Substitutions in an antibody Fv modelled against Staphylococcus aureus MW0995

The target was the UPF0358 protein MW0995 from Staphylococcus aureus, modelled with this sequence: MAKQATMKNAALKQLTKDADEILHLIKVQLDNLTLPSCPLYEEVLDTQMFGLQKEVDFAVKLGLVDREDGKQIMLRLEKELSKLHEAFTLV

Its binding site was almost entirely helical and mixed nonpolar side chains with acidic and basic ones. The binder was an antibody Fv that started as: VH: QVQLVQSGAEVKKPGASVKVSCKASGYTFTDYDMHWVRQAPGQGLEWVGWISPTFGTTFYAQKFRGRVTMTRDTSISTAYMELSRLRSDDTAVYYCAREMTDTIYSPNVLGPWGRGTLVTVSS VL: QAVLTQPPSVSGAPGQRVTISCTGSSSKISRGFLFHWYQQLPGTAPKLLIYENNQRPSGVPDRFSGSKSGTSASLAITGLQAEDEADYYCQSSRRFYRYNVFGGGTQLTVL

Here is the predicted structure of the unmutated complex.
Amino acid sequence: MAKQATMKNAALKQLTKDADEILHLIKVQLDNLTLPSCPLYEEVLDTQMFGLQKEVDFAVKLGLVDREDGKQIMLRLEKELSKLHEAFTLV
Amino acid sequence: QVQLVQSGAEVKKPGASVKVSCKASGYTFTDYDMHWVRQAPGQGLEWVGWISPTFGTTFYAQKFRGRVTMTRDTSISTAYMELSRLRSDDTAVYYCAREMTDTIYSPNVLGPWGRGTLVTVSS
Amino acid sequence: QAVLTQPPSVSGAPGQRVTISCTGSSSKISRGFLFHWYQQLPGTAPKLLIYENNQRPSGVPDRFSGSKSGTSASLAITGLQAEDEADYYCQSSRRFYRYNVFGGGTQLTVL
């Protein structure tokens, strides 16, 4: 139905927007690797990632987002987080 | 019954490449991520990298970046690890290990393990 | 580079309790990291023993338990049995990270 397709499009767009906000936070930290990292910054990123994961889980359970699309959203962020973590362990 | 069946032992010369396979059964191959871990004789476990079978996306430990390639063939539920420019200190048992849970995100917990593939690198 | 330090060996008599420590030695092992434990019997592949600090997978006896304090973790084995003689590895990870670290391993000897 057009109503369900509209809701699925809206759900995916909102999740992508939320993911992009987190991605921006990660990229800002990557661009500033020479500055001391605050331990609370790691906790903030963990909280944001956990929140997004719960949003994705909810949307997938309701059939608004395909499981594959939900995994792709999370994977994109997880790769950037891993780069950030690796950069800190090398510094 | 979840099973990870790995290819047989390999003997290689320095400078060669080796490709180890890991055939999965008893579950939906693309639902669980796959890791590779090695163990040199008498030594501990060393993480090599990770692959998403759905997307083919990989992340390698820095030590192996530039020499390791992880791939998969979803039509036969098989993951592969190829290590190039082999040296004697690459002699090890190479394990595939599946993530414990089917998740949208990686928990990094290694559940079922393959039995390992011994790769011996000698002149 | 993050390092997880385990004692190289521990020993105990049958029926006793032993513990194996796993300590993060780098500032990069933060309080948000989770710890997992693997048992490797001689000549076999590792087996998941404890995950996410203190969770036991199905089939692991309750005499195996795990705990975490800050950047350190501990595996406890009570009622020690001969078949517990194995190597034990800790692993630390953080949810959403594609970066994994193993400890050096601990050889448990049952006297």

All structures and binding effects described here were computed, and none was measured. Heavy- and light-chain residues carry the prefixes H: and L:, and target residues have no prefix. Numbering runs sequentially along each chain and follows no antibody scheme. Each round was compared with the parent, the best design up to that point.

Round 1 tested H:I104->M + H:S106->N + L:R94->Q, and predicted affinity fell sharply. In the parent, H:I104 of CDR-H3 lay against V56, D57, K71 and M74, H:S106 grazed E78, and L:R94 of CDR-L3 formed salt bridges with E42 and D46. The variant could not be placed reliably on the target, so its contacts were unknown. Losing the arginine's charge was a plausible cost, but the three effects could not be separated.

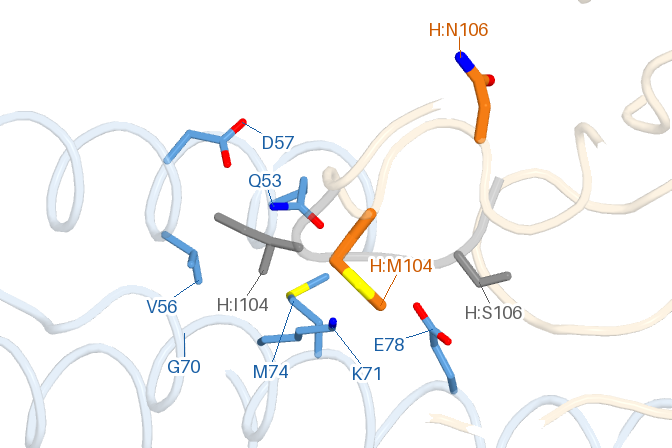
H:I104->M and H:S106->N are shown with Q53, V56, D57, K71, M74 and E78, with old side chains in gray, new ones in orange and target residues in blue. Dashes in these pictures mark polar contacts in a single prediction; the description keeps to bonds found in a majority of the models.

In round 2, H:Y105->K was predicted to be neutral, and the parent was kept. The CDR-H3 tyrosine had rested against Q53, whereas lysine found no lasting partner. Neighbouring H:I104 took up contact with Q53 while leaving V56 and D57, and L:R95 reached F50, which may have offset the loss.

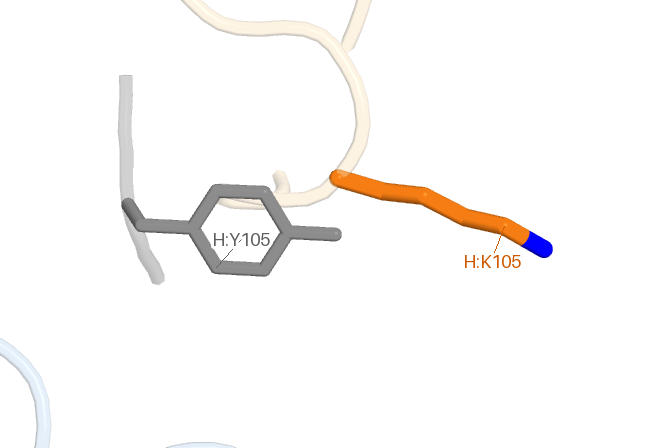
H:Y105->K is shown with the old binder laid onto the new pose and no target residue near enough to draw.

Round 3, H:T103->S, ranked about level with the parent and was not retained. Either side chain at this CDR-H3 position only brushed R67 and K71, suggesting that the threonine methyl group contributed little.

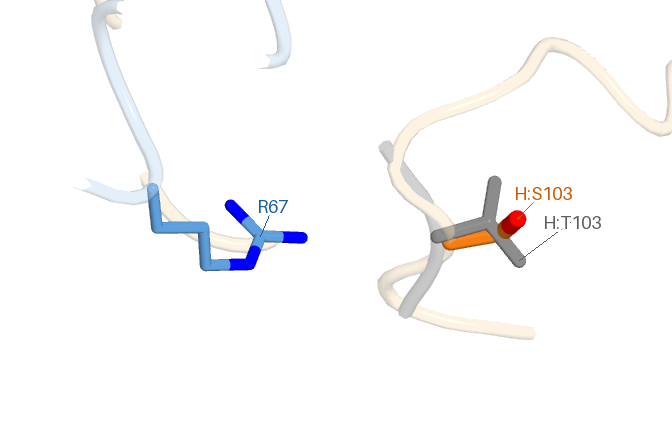
H:T103->S is shown beside R67.

With L:K28->Y in round 4, predicted affinity hardly moved, and the parent stayed. The CDR-L1 lysine had touched T89 and donated a hydrogen bond to the backbone of F88. Tyrosine kept only the T89 contact, so the bond was either dispensable or balanced by new heavy-chain contacts with R67 and K71.

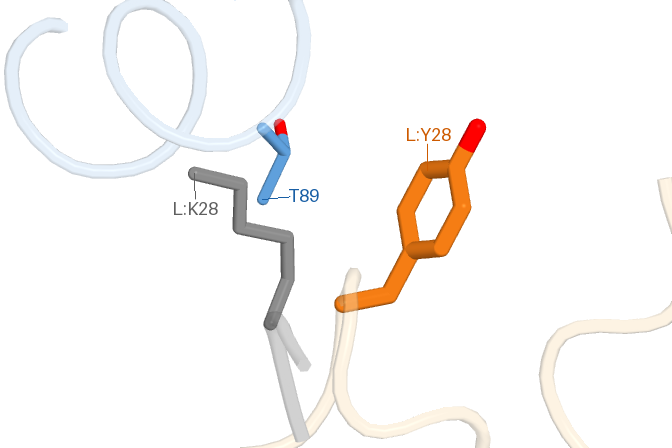
L:K28->Y is shown beside T89, with the old binder superimposed on the new pose.

Round 5 introduced L:F96->K, which was predicted to destabilize the complex severely. The CDR-L3 phenylalanine had nestled among M49, F50, Q53 and M74. Lysine met L75 instead, the pose shifted, and H:W50 and H:T57 lost their hold on L75. The largely nonpolar patch probably suited a broad ring much better than a flexible, charged chain.

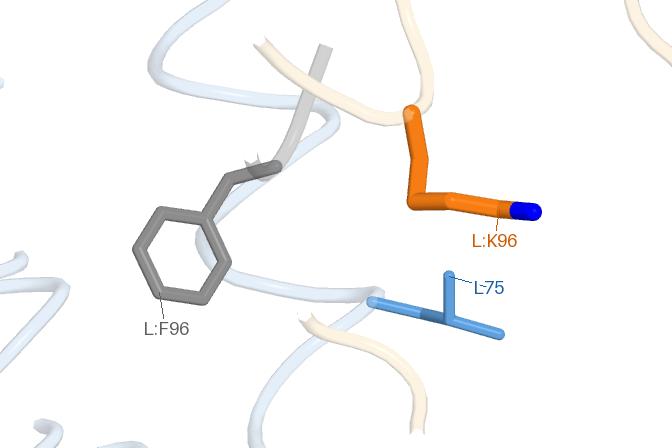
L:F96->K is shown with L75, with the old binder superimposed on the new pose.

The round 6 combination, H:T103->S + H:I104->L + H:V109->A, was expected neither to help nor to hurt and was set aside. Within CDR-H3, serine now hydrogen-bonded to K71. Leucine stayed against K71, exchanged V56, D57 and M74 for V60, R67 and G70, and added a backbone hydrogen bond with Q53. Position H:109 had no persistent contact in either form. The loop appeared to have alternative arrangements of similar worth.

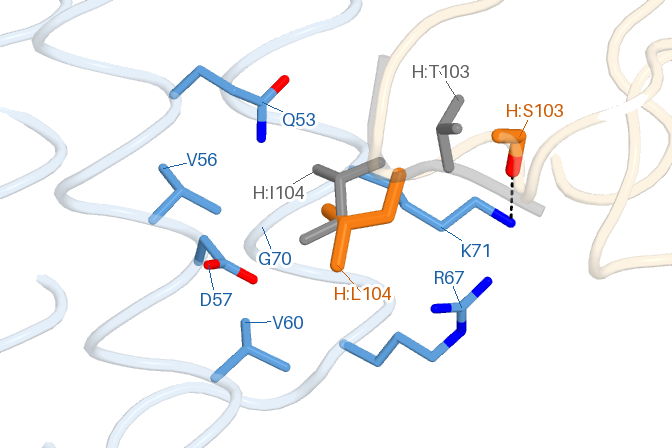
H:I104->L and H:T103->S are shown among Q53, V56, D57, V60, R67, G70 and K71.

Round 7 introduced L:F96->Y, which was predicted to stabilize the complex, and this variant became the parent. Tyrosine kept the ring against M49, Q53 and M74, though no longer F50, and formed a hydrogen bond with Q53. The gain probably came from engaging the polar glutamine while still covering the methionines.

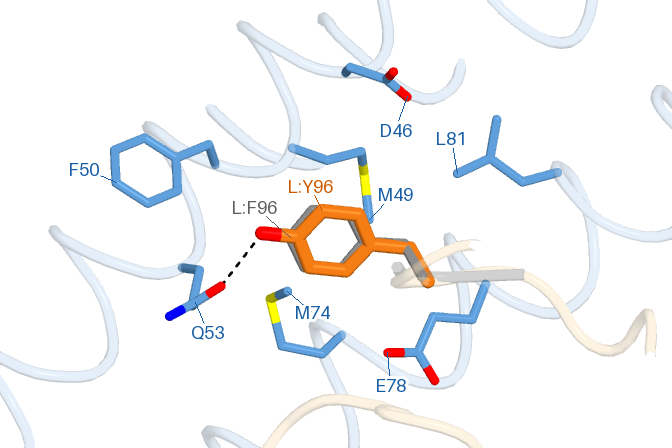
L:F96->Y is shown among D46, M49, F50, Q53, M74, E78 and L81.

In round 8, H:I104->L + L:G32->R + L:Y97->I left predicted affinity about the same and was not adopted. Arginine gave a previously unengaged CDR-L1 position salt bridges to E42 and D46. Isoleucine in CDR-L3 preserved the tyrosine's contacts with L81 and H85 and added S82. However, H:L104 retained only M74, and H:D33 lost its salt bridge to K71, so gains and losses may have cancelled.

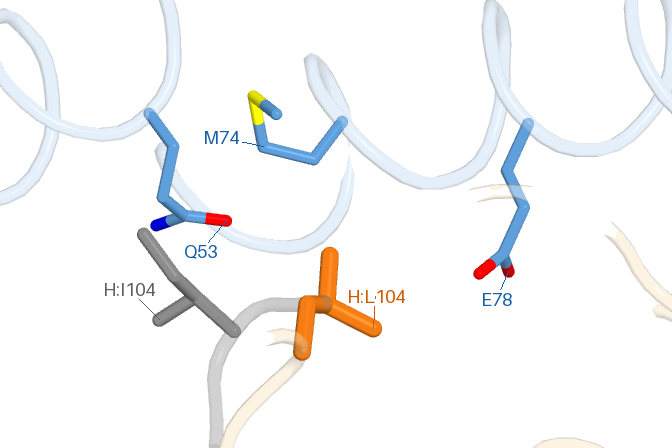
H:I104->L is shown with Q53, M74 and E78, with the old binder laid onto the new pose.

Round 9, H:D31->R + H:I104->L + L:F33->D, ranked slightly higher, and all three substitutions were carried forward. In CDR-H1, an aspartate salt-bridged to R67 gave way to an arginine lying against that like-charged residue. Leucine settled against V60, R67 and K71, and the CDR-L1 aspartate gave up the phenylalanine's contact with H85. Although L:Y96 now reached F50, the contacts did not readily explain the improvement.

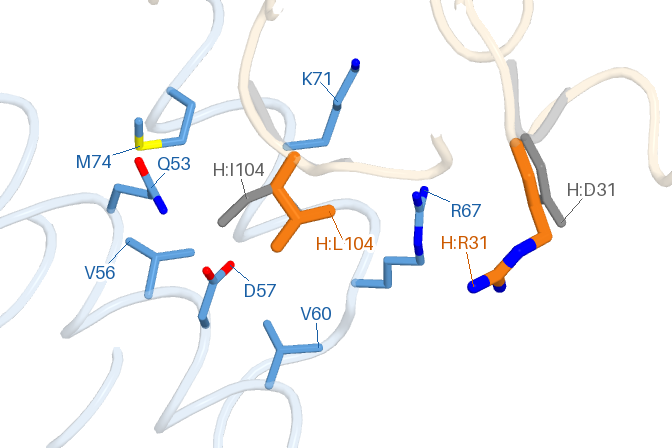
H:I104->L and H:D31->R are shown with Q53, V56, D57, V60, R67, K71 and M74.

For round 10, H:T57->Y + L:Y96->R + L:V101->M was predicted to be strongly deleterious. The CDR-H2 tyrosine kept L75 but traded K79 for a hydrogen bond to Q72, and methionine made a new contact with T89. L:R96 still touched M49 and F50 and bonded to Q53, but exchanged M74 for E78. Together with round 5, this suggested that a positive chain was a poor replacement for the ring, although the arginine was not tested alone.

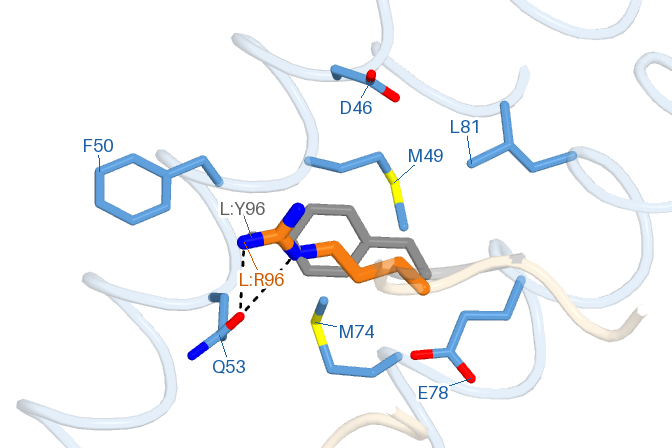
L:Y96->R is shown among D46, M49, F50, Q53, M74, E78 and L81.

Round 11 combined H:F55->T + L:R94->Y + L:Y99->T and ranked far lower. The CDR-H2 phenylalanine had spanned E68, K71, Q72 and L75, of which threonine reached only Q72. L:Y94 offered a hydrogen bond to D46 in place of salt bridges to E42 and D46, and L:T99 in CDR-L3 lost contact with H85. Reduced aromatic packing and lost charge pairing could both have contributed.

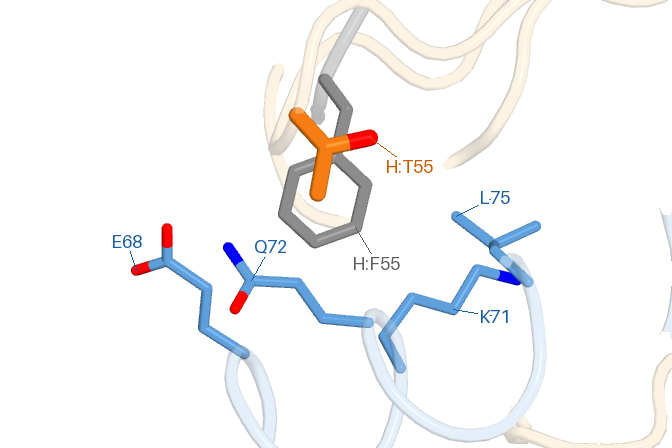
H:F55->T is shown with E68, K71, Q72 and L75.

In round 12, H:D102->P + H:L104->F + L:Y96->F was expected to hurt binding. Proline removed a CDR-H3 salt bridge to R67, while H:F104 lay against Q53, V56, G70 and K71. L:F96 kept the tyrosine's packing but could not hydrogen-bond to Q53. Because this reversed round 7, the missing hydroxyl was a likely contributor.

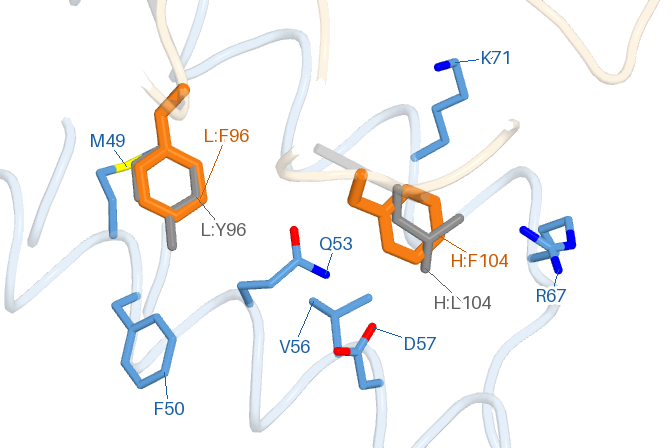
L:Y96->F and H:L104->F are shown with M49, F50, Q53, V56, D57, R67 and K71.

With H:T54->H + L:Y96->F + L:Y99->F in round 13, predicted affinity fell slightly. Histidine in CDR-H2 touched E68 as threonine had, and L:F99 stayed against H85 while adding S82. The hydrogen bond from L:96 to Q53 disappeared again, as did the salt bridge between H:D102 and R67, and either might have accounted for the small decline.

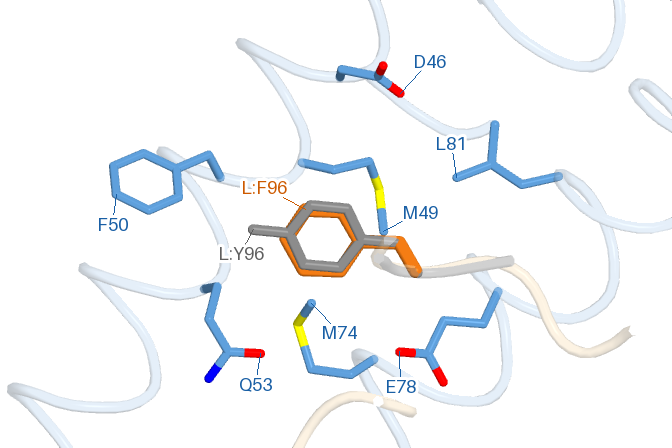
L:Y96->F is shown among D46, M49, F50, Q53, M74, E78 and L81.

Round 14, H:D33->Q + H:T58->Y + L:Y99->S, was predicted to be deleterious. Neutral glutamine in CDR-H1 could not maintain the aspartate's salt bridge with K71, and the short serine no longer reached H85. The CDR-H2 position went from skimming K79 to a backbone hydrogen bond with it, which apparently did not make up for the losses.

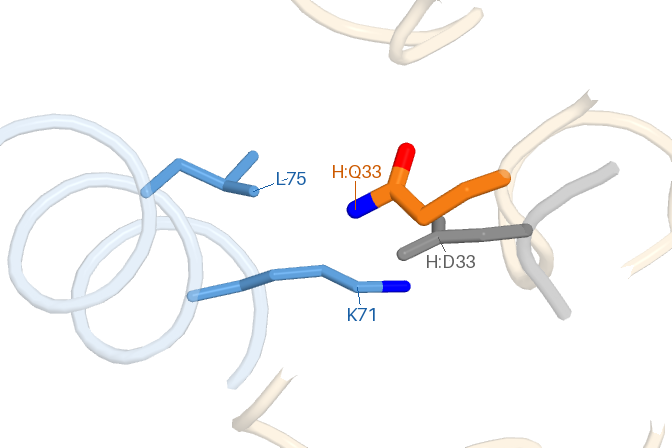
H:D33->Q is shown beside K71 and L75.

The round 15 variant, H:R31->D + H:S106->N + L:Y99->T, ranked lower than the parent. The restored aspartate made only glancing contact with R67 and did not recover its earlier salt bridge. Asparagine lost the backbone hydrogen bond that H:S106 made with E78, while threonine touched H85 and hydrogen-bonded to it. A small residue at L:99 had again accompanied a decline, but as before it came with other substitutions.

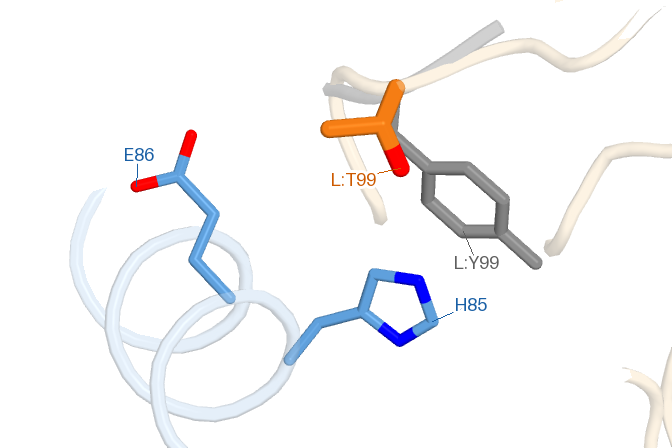
L:Y99->T is shown beside H85 and E86.

Round 16 tested L:G32->R alone, which was predicted to be neutral and was not kept. Where glycine had made no stable contact, arginine lay along E42, E43 and D46 and formed a salt bridge with D46. At the same time L:R94 lost its own bridge to D46, so one arginine may simply have displaced the other.

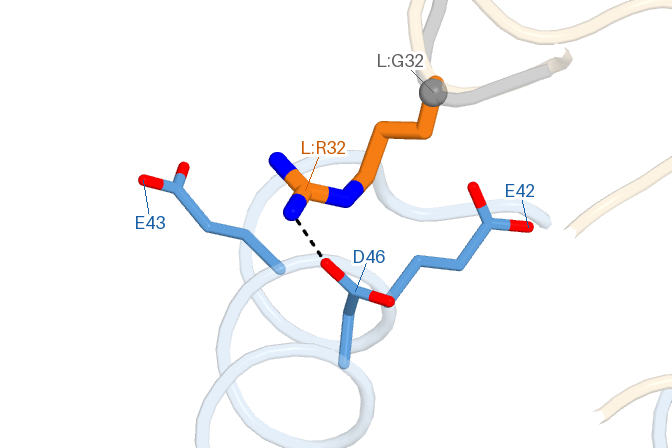
L:G32->R is shown with E42, E43 and D46.

In round 17, L:G32->R + L:Y97->I + L:Y99->F raised predicted affinity slightly and gave the new parent. L:R32 formed salt bridges with E43 and D46, and L:R95 also paired with D46. L:I97 maintained the contacts with L81 and H85, and L:F99 that with H85, suggesting that neither tyrosine hydroxyl was needed. Since the arginine alone had been neutral, the benefit seemed to involve one or both CDR-L3 substitutions.

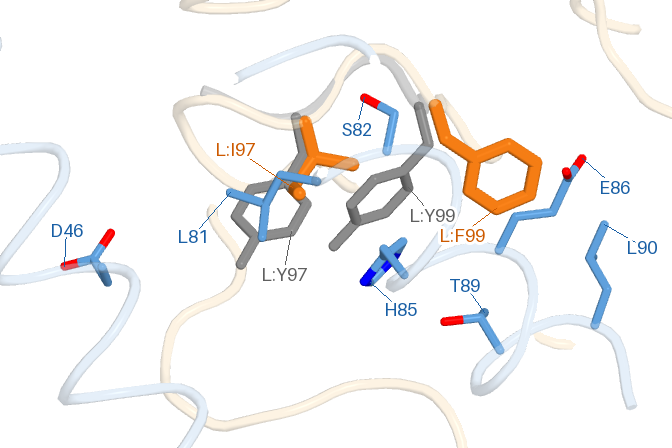
L:Y97->I and L:Y99->F are shown with D46, L81, S82, H85, E86, T89 and L90.

Round 18, H:T57->D + H:D102->P + H:L104->F, ranked about the same, leaving the parent in place. Aspartate exchanged contact with L75 for a hydrogen bond to Q72 and a salt bridge to K79. Proline lost a backbone hydrogen bond with R67, and phenylalanine left R67 to lie against Q53, V56, K71 and M74. Tolerance of these two CDR-H3 substitutions was consistent with L:Y96->F contributing to the decline in round 12, although the backgrounds differed.

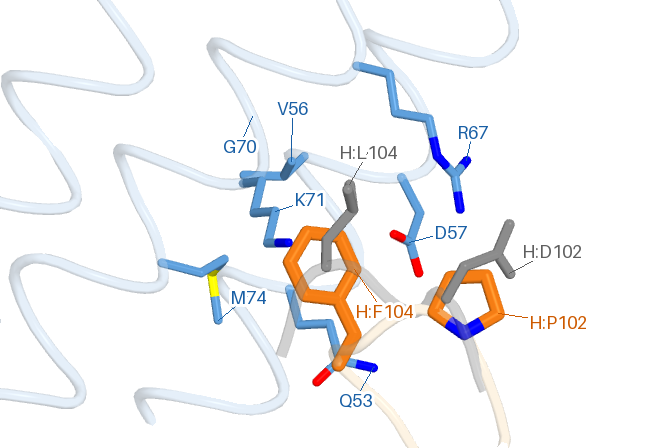
H:L104->F and H:D102->P are shown among Q53, V56, D57, R67, G70, K71 and M74.

The best design overall was that of round 17, which ranked far higher than the start and had a confidently predicted interface. It carried H:D31->R + H:I104->L + L:G32->R + L:F33->D + L:F96->Y + L:Y97->I + L:Y99->F, giving the sequence: VH: QVQLVQSGAEVKKPGASVKVSCKASGYTFTRYDMHWVRQAPGQGLEWVGWISPTFGTTFYAQKFRGRVTMTRDTSISTAYMELSRLRSDDTAVYYCAREMTDTLYSPNVLGPWGRGTLVTVSS VL: QAVLTQPPSVSGAPGQRVTISCTGSSSKISRRDLFHWYQQLPGTAPKLLIYENNQRPSGVPDRFSGSKSGTSASLAITGLQAEDEADYYCQSSRRYIRFNVFGGGTQLTVL

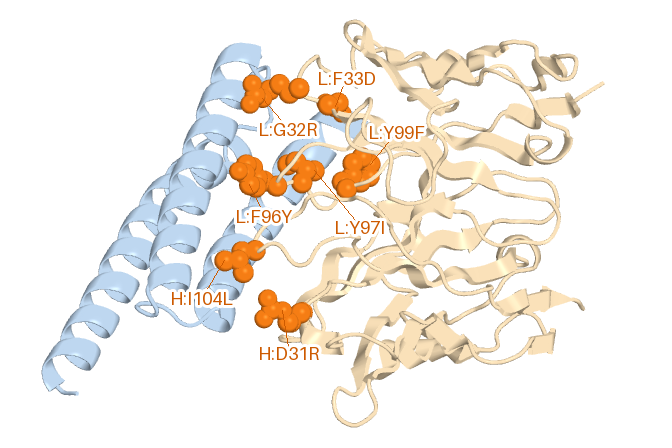
The whole final complex is shown with the target in pale blue, the binder in pale orange and side chains that differ from the start as orange spheres.

Against this target, the predictions most clearly favored an aromatic ring at L:96 on the patch formed by M49, F50 and M74, preferably tyrosine, which could also hydrogen-bond to Q53. Support for other preferences came mainly from combined substitutions and modelled contacts. The acidic group of E42, E43 and D46 was matched by arginines at L:32, L:94 and L:95, although adding L:R32 alone brought no predicted gain. Nonpolar side chains at L:97 and L:99 suited the surface around L81 and H85, with a ring preferred at L:99. On the heavy chain, the favored design kept an aspartate at H:33 opposite K71 and aromatic residues at H:50, H:55 and H:59 along the helix from E68 to K83. Position H:104 accommodated isoleucine, leucine or phenylalanine, and H:103, H:105 and L:28 each tolerated the replacement tried.

The predictions disfavored a positive side chain at L:96 most directly. They also went against every combination that removed the charge of L:R94 or H:D33, or that replaced the ring at H:55 or L:99 with a small polar residue.